# Editing a minibinder against uracil-DNA glycosylase

Target, from the uracil-DNA glycosylase of Anaerotignum: MDHLTQLCARLQEAASASPYAEKKLVFGDGCQNPRLMMIGEAPGGDEEKQGRPFVGKAGKNLSAFLETIGLQREEIYISNVVKLRPTKESPKTGKAVNRPPSKDEIAIFLPFLQEEFKVVNPQWIVTLTP

Starting binder, 69 residues: QRRRRRRRELERLVRRLLDRAARGGVDVPAVRARRDEDKRIVIDAIIEMRVDGEIVEFRLTVFPTNDRD

Folding the sequences together gives this model.
Amino acid sequence: MDHLTQLCARLQEAASASPYAEKKLVFGDGCQNPRLMMIGEAPGGDEEKQGRPFVGKAGKNLSAFLETIGLQREEIYISNVVKLRPTKESPKTGKAVNRPPSKDEIAIFLPFLQEEFKVVNPQWIVTLTP
Amino acid sequence: QRRRRRRRELERLVRRLLDRAARGGVDVPAVRARRDEDKRIVIDAIIEMRVDGEIVEFRLTVFPTNDRD
Repeated sequence: MDHLTQLCARLQEAASASPYAEKKLVFGDGCQNPRLMMIGEAPGGDEEKQGRPFVGKAGKNLSAFLETIGLQREEIYISNVVKLRPTKESPKTGKAVNRPPSKDEIAIFLPFLQEEFKVVNPQWIVTLTP
Repeated sequence: QRRRRRRRELERLVRRLLDRAARGGVDVPAVRARRDEDKRIVIDAIIEMRVDGEIVEFRLTVFPTNDRD
């Protein structure tokens, strides 16, 4: 079992023991030892549904950026700081909408992100901030 | 002195990557270098590009990895 698989298993166990036990986790994916590791804030609805990072609108934008700089998605590793979809109730519609992750959510996931950096071993880290 | 040379090399590498993006039709309105709390060199950039007829803004923070975090 490789280190990334072990790390993901530990994260799943930690999340299952937290208030977020019912949330679906979206783990990072991509190649090992990449030139770039791209790190977003949190998965959205499409990412939660598909179980992959950056597959919704943000993923389309990322693919366009990568094409512009001459990289393919398979050449990088993509992840998020928080690996579950943070939601809130829209005050206008009552429907679930995305929100920024909370400090508690970040605190749960940040130690695993730090280990993820070491296991993936990128040359460069790019974080995306809204 | 090695940290200064490493900083300049990092800045050049990041500029070359962003210059490649600019030649690909994206706009880069801001790029700056700073140091974080661990005195690690960090590059902040803003990139604007068109995706499916919309202008999309990417706010990036770029930093290298090394043996010591």

The site on the target includes a strand running from Trp124 to Thr129, with Arg35 and Leu36 nearby and a loop, Asn121 to Pro122 to Gln123, leading into it. Alongside lies a helical stretch bearing charged Lys57 and Lys60 and nonpolar Ala64, Phe65 and Ile69.

All structures and binding outcomes here are computed; none is measured.

## Design 1: E54L

Q: Indicate whether E54L raises, lowers or preserves predicted binding.

A: It lowers predicted binding. Leucine removes a negative charge from the binder's third strand. Neither this design nor the starting one has a reliable placement on the target, so contacts cannot explain the loss.

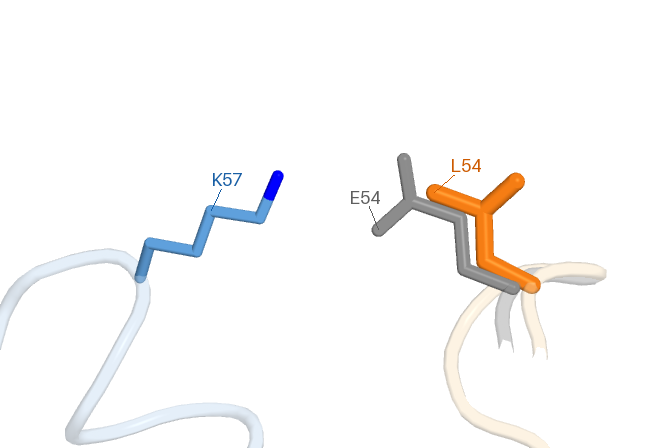
E54L near target Lys57, with the old side chain gray, the new one orange and the target's residues blue. The close-ups each come from a single predicted structure, whose polar contacts are dashed; the discussion ignores those that don't recur across predictions.

## Design 2: V51I, R59H and F63A

Q: Is predicted binding enhanced by V51I, R59H and F63A?

A: No, it is essentially unaltered in the prediction. The binder's second strand gains a slightly larger side chain, while its third loses an arginine and a phenyl ring. The binder still finds no definite position, and the edits are dropped.

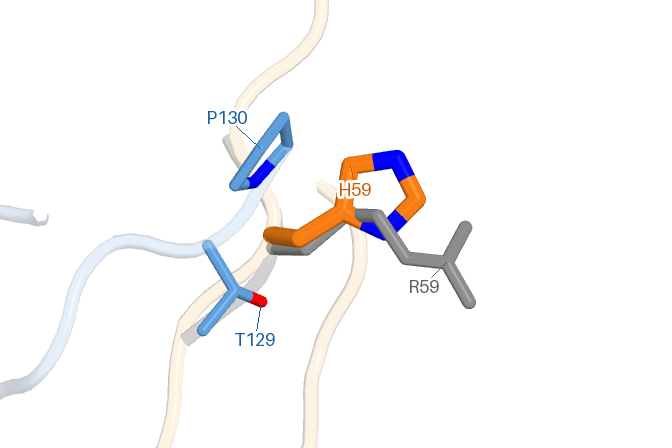
R59H beside target Thr129 and Pro130.

## Design 3: L13T and R20W

Q: Do L13T and R20W impair predicted binding?

A: Yes, modelled binding is impaired. The binder's first helix trades a leucine for small, polar threonine and an arginine for bulky tryptophan. There are no dependable contacts to interpret, and neither edit can be singled out.

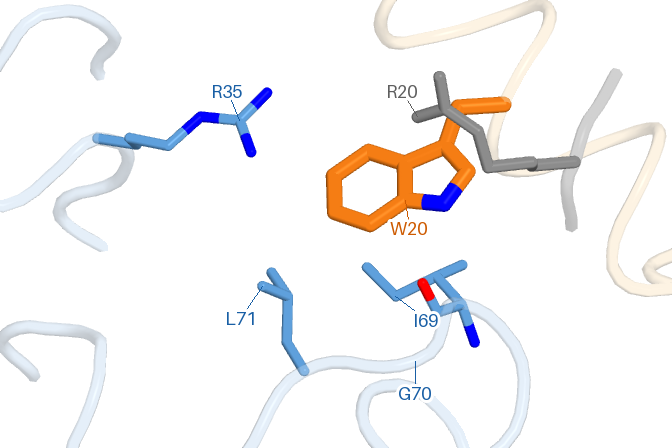
R20W with target Arg35, Ile69, Gly70 and Leu71.

## Design 4: V56A

Q: Does V56A raise, lower or preserve predicted binding?

A: It roughly preserves predicted binding. Trimming this side chain on the third strand leaves the binder's placement unresolved, and the starting sequence remains the best design so far.

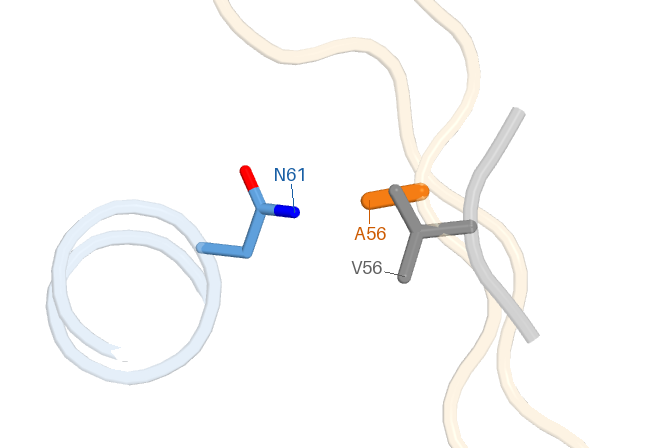
V56A near target Asn61.

## Design 5: L13Y

Q: Is predicted binding enhanced by L13Y?

A: Yes, computed binding is greatly enhanced. The binder, previously without a clear position, now docks with Tyr13 of its first helix against target Arg35 and Trp124. A tyrosine ring offers a broad face to both arginine and tryptophan, which plausibly anchors the helix better than leucine can. L13Y is carried forward in the new best design so far.

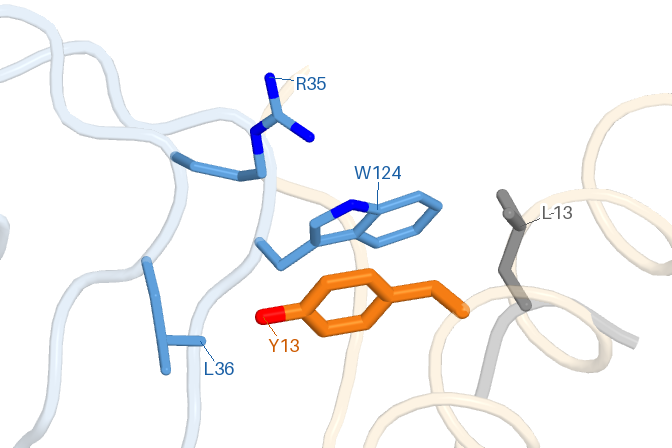
L13Y with target Arg35, Leu36 and Trp124.

## Design 6: E9A and D67Y

Q: Do E9A and D67Y impair predicted binding?

A: Yes, predicted binding is severely impaired. Binder Glu9, on the helix, rests against target Trp124 before the edit, while binder Asp67, in a loop, has no lasting contact. Afterward the docking is uncertain. Alanine may be too short to reach the tryptophan, but this pair does not separate the two effects.

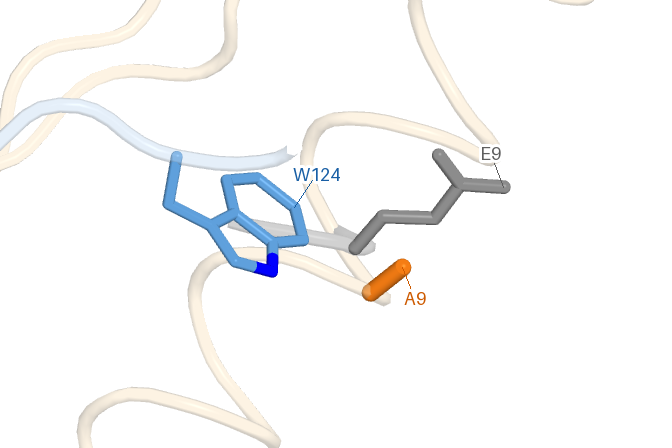
E9A beside target Trp124.

## Design 7: R59H

Q: Indicate whether R59H raises, lowers or preserves predicted binding.

A: It lowers predicted binding. Binder His59 keeps the arginine's backbone hydrogen bond to target Thr129 and adds packing against it. Nearby, binder Phe58 moves from target Leu128 to Asn61 and Leu62, and binder Leu60 loses target Phe65. That last loss may outweigh the local gain, so an edit's neighbours deserve inspection too. Arg59 stays.

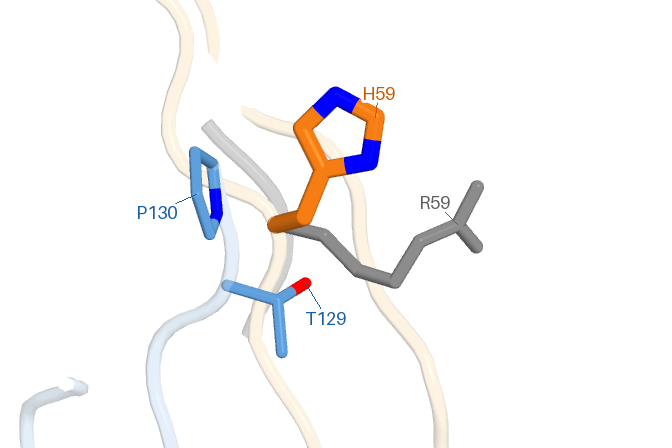
R59H with target Thr129 and Pro130.

## Design 8: L10A, Y13F and R59H

Q: Is predicted binding enhanced by L10A, Y13F and R59H?

A: No, modelled binding is sharply diminished, and the binder loses its defined position. Binder Leu10 and Tyr13 both lie against target Trp124; the edits shorten one and remove the other's hydroxyl. Weakening this cluster is a plausible cause, but R59H is already unfavorable alone, and the hydroxyl's own value remains unknown.

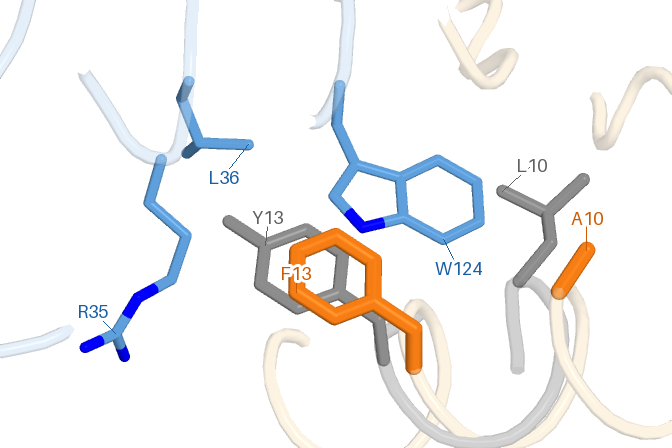
Y13F and L10A with target Arg35, Leu36 and Trp124.

## Design 9: Y13V, L17F and R20F

Q: Do Y13V, L17F and R20F impair predicted binding?

A: Yes, computed binding is heavily impaired, with no reliable docking left. Valine removes the binder's ring from target Arg35 and Trp124. Phenylalanines replace binder Leu17, which touches target Phe65 and Ile69, and binder Arg20, which lies against Ile69 and hydrogen-bonds to its backbone. The lost ring, the lost bond or crowding could each contribute.

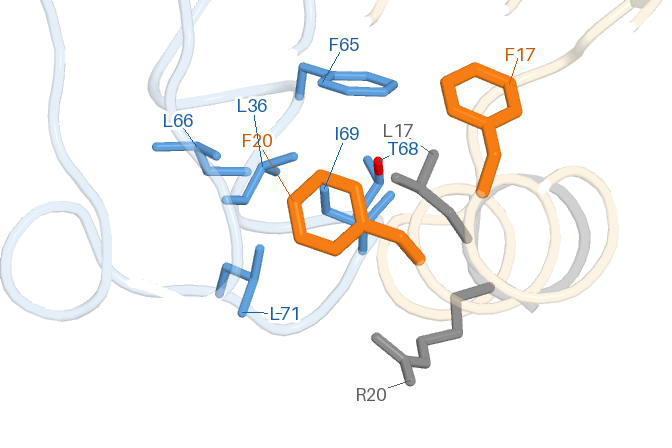
R20F and L17F, laid onto the earlier design's pose, near target Leu36, Phe65, Thr68 and Ile69.

## Design 10: R20N and A21N

Q: Do R20N and A21N raise, lower or preserve predicted binding?

A: They lower predicted binding greatly, and the placement becomes uncertain. Asparagine is probably too short to reproduce binder Arg20's hydrogen bond to target Ile69. At binder position 21, it puts a polar amide where alanine just grazes target Phe65, Thr68 and Ile69, a largely nonpolar patch.

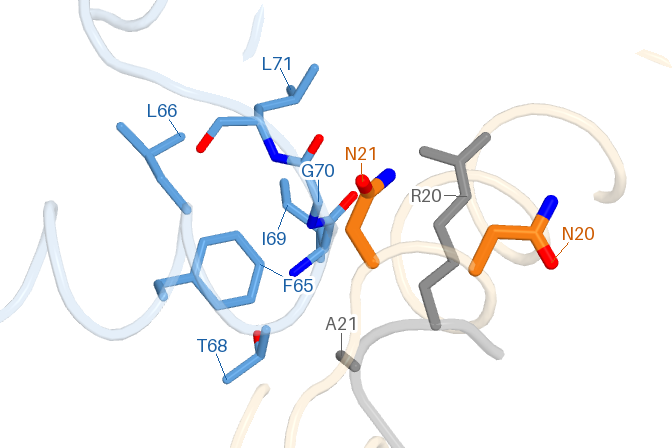
A21N and R20N, overlaid on the earlier design's pose, near target Phe65, Thr68, Ile69 and Gly70.

## Design 11: D67Y

Q: Is predicted binding enhanced by D67Y alone?

A: No, predicted binding is greatly diminished. Binder Asp67 has no consistent partner on the target, yet tyrosine here leaves the whole binder without a clear position. The contacts do not explain this. D67Y could account for the loss in design 6 by itself, so that design says little about E9A.

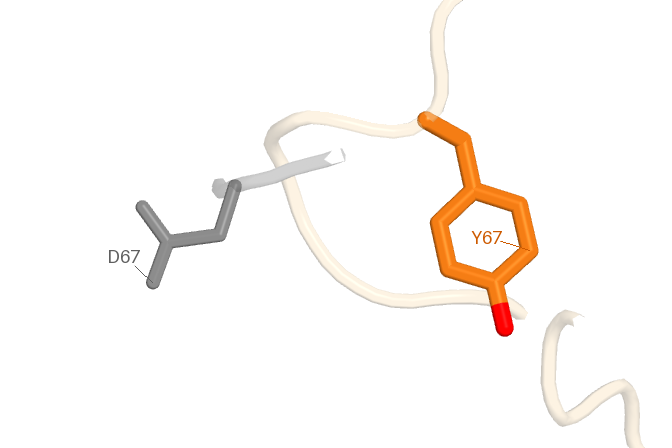
D67Y, laid onto the earlier design's pose, with no target residue close enough to be drawn.

## Design 12: F63N

Q: Does F63N impair predicted binding?

A: Yes, modelled binding is severely impaired. Phe63, on the binder's third strand, pairs its backbone with target Ile125 and packs against Ile125 and Thr127. With asparagine, no dependable complex emerges. Since asparagine can form the same backbone bond, the ring's cover over the target strand is probably what matters.

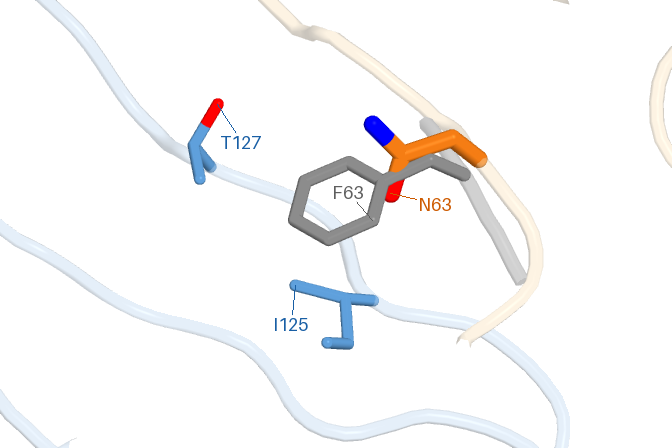
F63N with target Ile125 and Thr127.

## Design 13: L10A, R20M and A21R

Q: Indicate whether L10A, R20M and A21R raise, lower or preserve predicted binding.

A: They lower predicted binding sharply. Binder Ala10 loses the leucine's contact with target Trp124, Met20 loses the arginine's hold on target Ile69, and Arg21 only brushes the surface. Binder Glu9, Leu17 and Phe58 also part from target Trp124, Ile69 and Leu128, respectively. The helix appears to loosen, and new contacts from binder Phe58 to target Asn61 and binder Val62 to target Trp124 do not compensate.

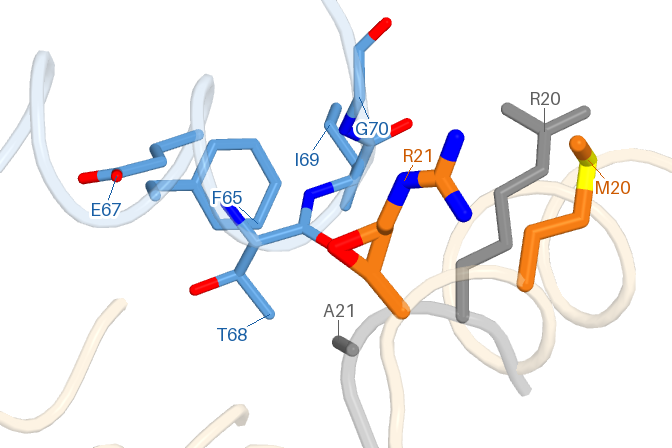
A21R and R20M near target Phe65, Thr68, Ile69 and Gly70.

## Design 14: L10S, L17I and L60I

Q: Is predicted binding enhanced by L10S, L17I and L60I?

A: No, computed binding is much diminished, and the docking is unresolved. Serine removes nonpolar bulk beside target Trp124. Binder Leu17 meets target Phe65 and Ile69 before the edit, and binder Leu60 sits among target Phe65, Val126 and Leu128. Isoleucine branches closer to the backbone and may fit these places poorly, though no edit is isolated.

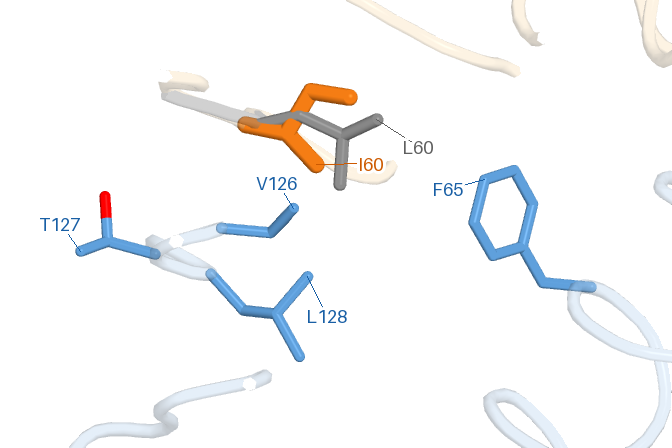
L60I with target Phe65, Val126, Thr127 and Leu128.

## Design 15: A21Y, D52L and P64D

Q: Do A21Y, D52L and P64D impair predicted binding?

A: Yes, predicted binding is badly impaired, with no trustworthy placement. Tyrosine adds bulk where binder Ala21 skims the target helix. Leucine cannot keep the salt bridge from binder loop residue Asp52 to target Lys60, and aspartate puts a charge where binder Pro64 meets target Trp124. Any of these could be costly.

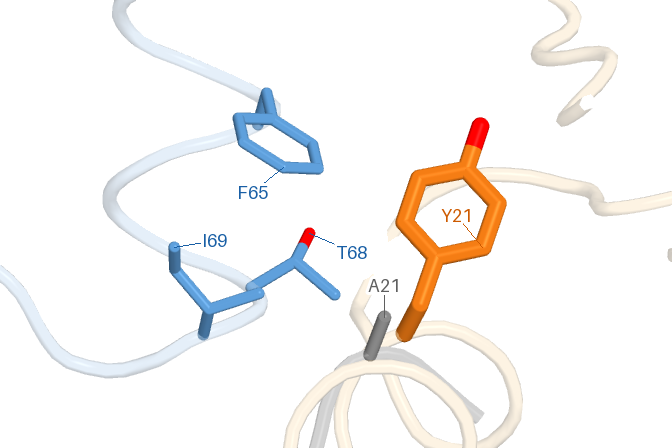
A21Y near target Phe65, Thr68 and Ile69.

## Design 16: V62I and T65N

Q: Do V62I and T65N raise, lower or preserve predicted binding?

A: They raise predicted binding. Ile62, on the binder's third strand, touches target Val126 as valine does. In the following loop, Asn65 keeps threonine's contacts with target Pro122, Gln123 and Ile125 and adds a hydrogen bond to the backbone of target Phe117. Binder Asp67 now meets target Lys118, and binder Phe58 shifts as in design 7, so that shift alone does not signal a loss.

The amide's longer reach or isoleucine's fuller packing may explain the gain. Both edits join L13Y in the best design so far.

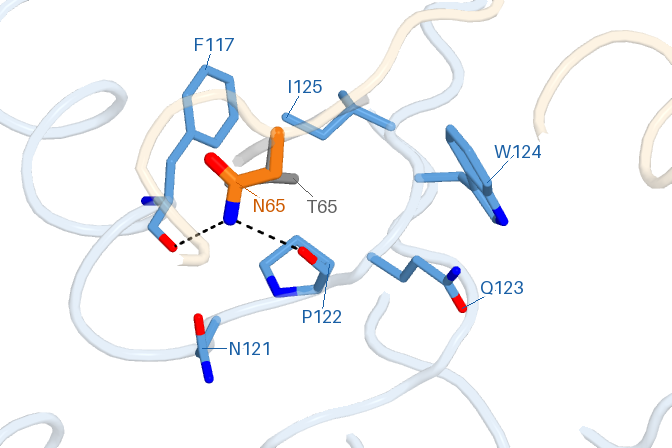
T65N with target Phe117 and Asn121 through Ile125.

## Design 17: L10Q, A21R and P64E

Q: Is predicted binding enhanced by L10Q, A21R and P64E?

A: No, modelled binding is greatly diminished. Binder Gln10 loses the leucine's contact with target Trp124, Glu64 keeps the proline's contact with that ring but brings a charge, and Arg21 only grazes target Thr68. Binder Glu9, Tyr13 and Leu17 lose target Trp124, Arg35 and Ile69, respectively, while binder Arg59 and Ile62 gain packing. As in design 13, extra strand contacts seem unable to offset a loosened helix.

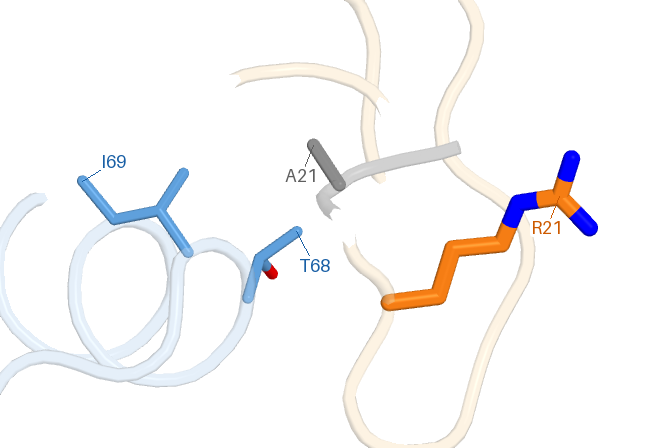
A21R beside target Thr68 and Ile69.

## Design 18: E9D, L17M and T61S

Q: Do E9D, L17M and T61S impair predicted binding?

A: No, they improve predicted binding. Binder Asp9 retains the contact with target Trp124, and binder Ser61 retains the backbone pairing with target Thr127. Binder Met17 keeps the leucine's contact with target Ile69 and also reaches Leu36. Long, flexible methionine may fill this nonpolar space better, although the gain belongs to the three edits together. All three are kept.

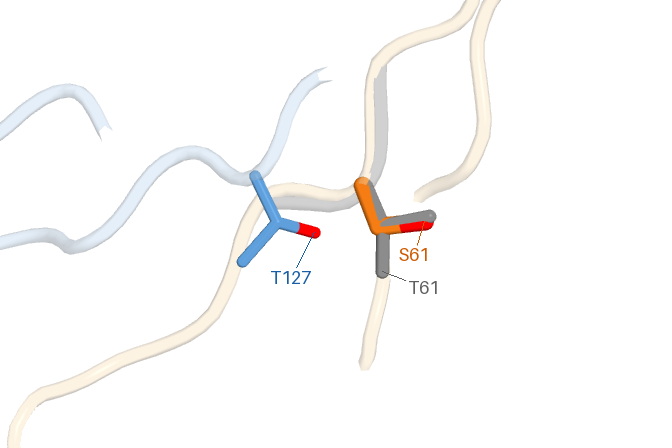
T61S beside target Thr127.

## The final design

Design 18 is the best overall, with predicted binding far better than at the start and a confidently modelled interface. It carries E9D, L13Y, L17M, T61S, V62I and T65N.

Final sequence: QRRRRRRRDLERYVRRMLDRAARGGVDVPAVRARRDEDKRIVIDAIIEMRVDGEIVEFRLSIFPNNDRD

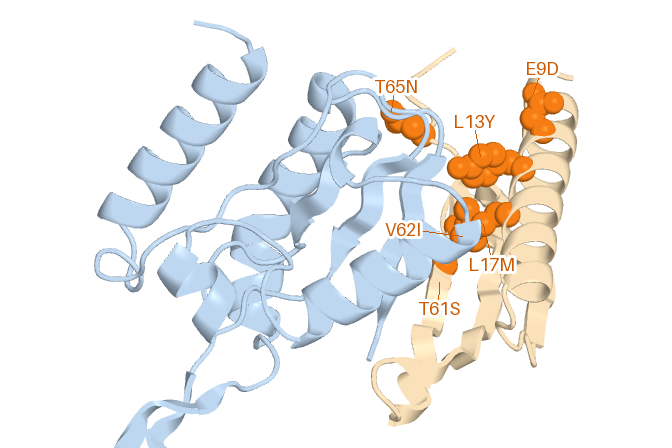
The whole final complex, with the target pale blue, the binder pale orange and the side chains that differ from the start as orange spheres.

## What this target wants from a binder

The predictions favor a helix that covers target Trp124, Leu36 and Ile69. Tyrosine at binder position 13 gives the clearest single gain. It is flanked by nonpolar Leu10 and flexible Met17, with long Arg20 and small Ala21 farther along.

They also favor a strand whose backbone pairs with the target's, joining binder positions 59, 61 and 63 to target Thr129, Thr127 and Ile125. Arginine does better than histidine at 59, and phenylalanine far better than asparagine at 63. The binder's nonpolar Phe58, Leu60, Ile62 and Pro64 together cover target Phe65, Leu128, Val126 and Trp124. At the edges, binder Asn65 hydrogen-bonds to target backbone, and the binder's acidic Asp52 and Glu54 pair with target Lys60 and Lys57.

The predictions argue against removing the ring at binder position 63 or placing tyrosine at 67. Small or polar residues at 10, replacements for Arg20 and larger residues at 21 also accompany weaker predicted binding, although that evidence comes only from combined edits.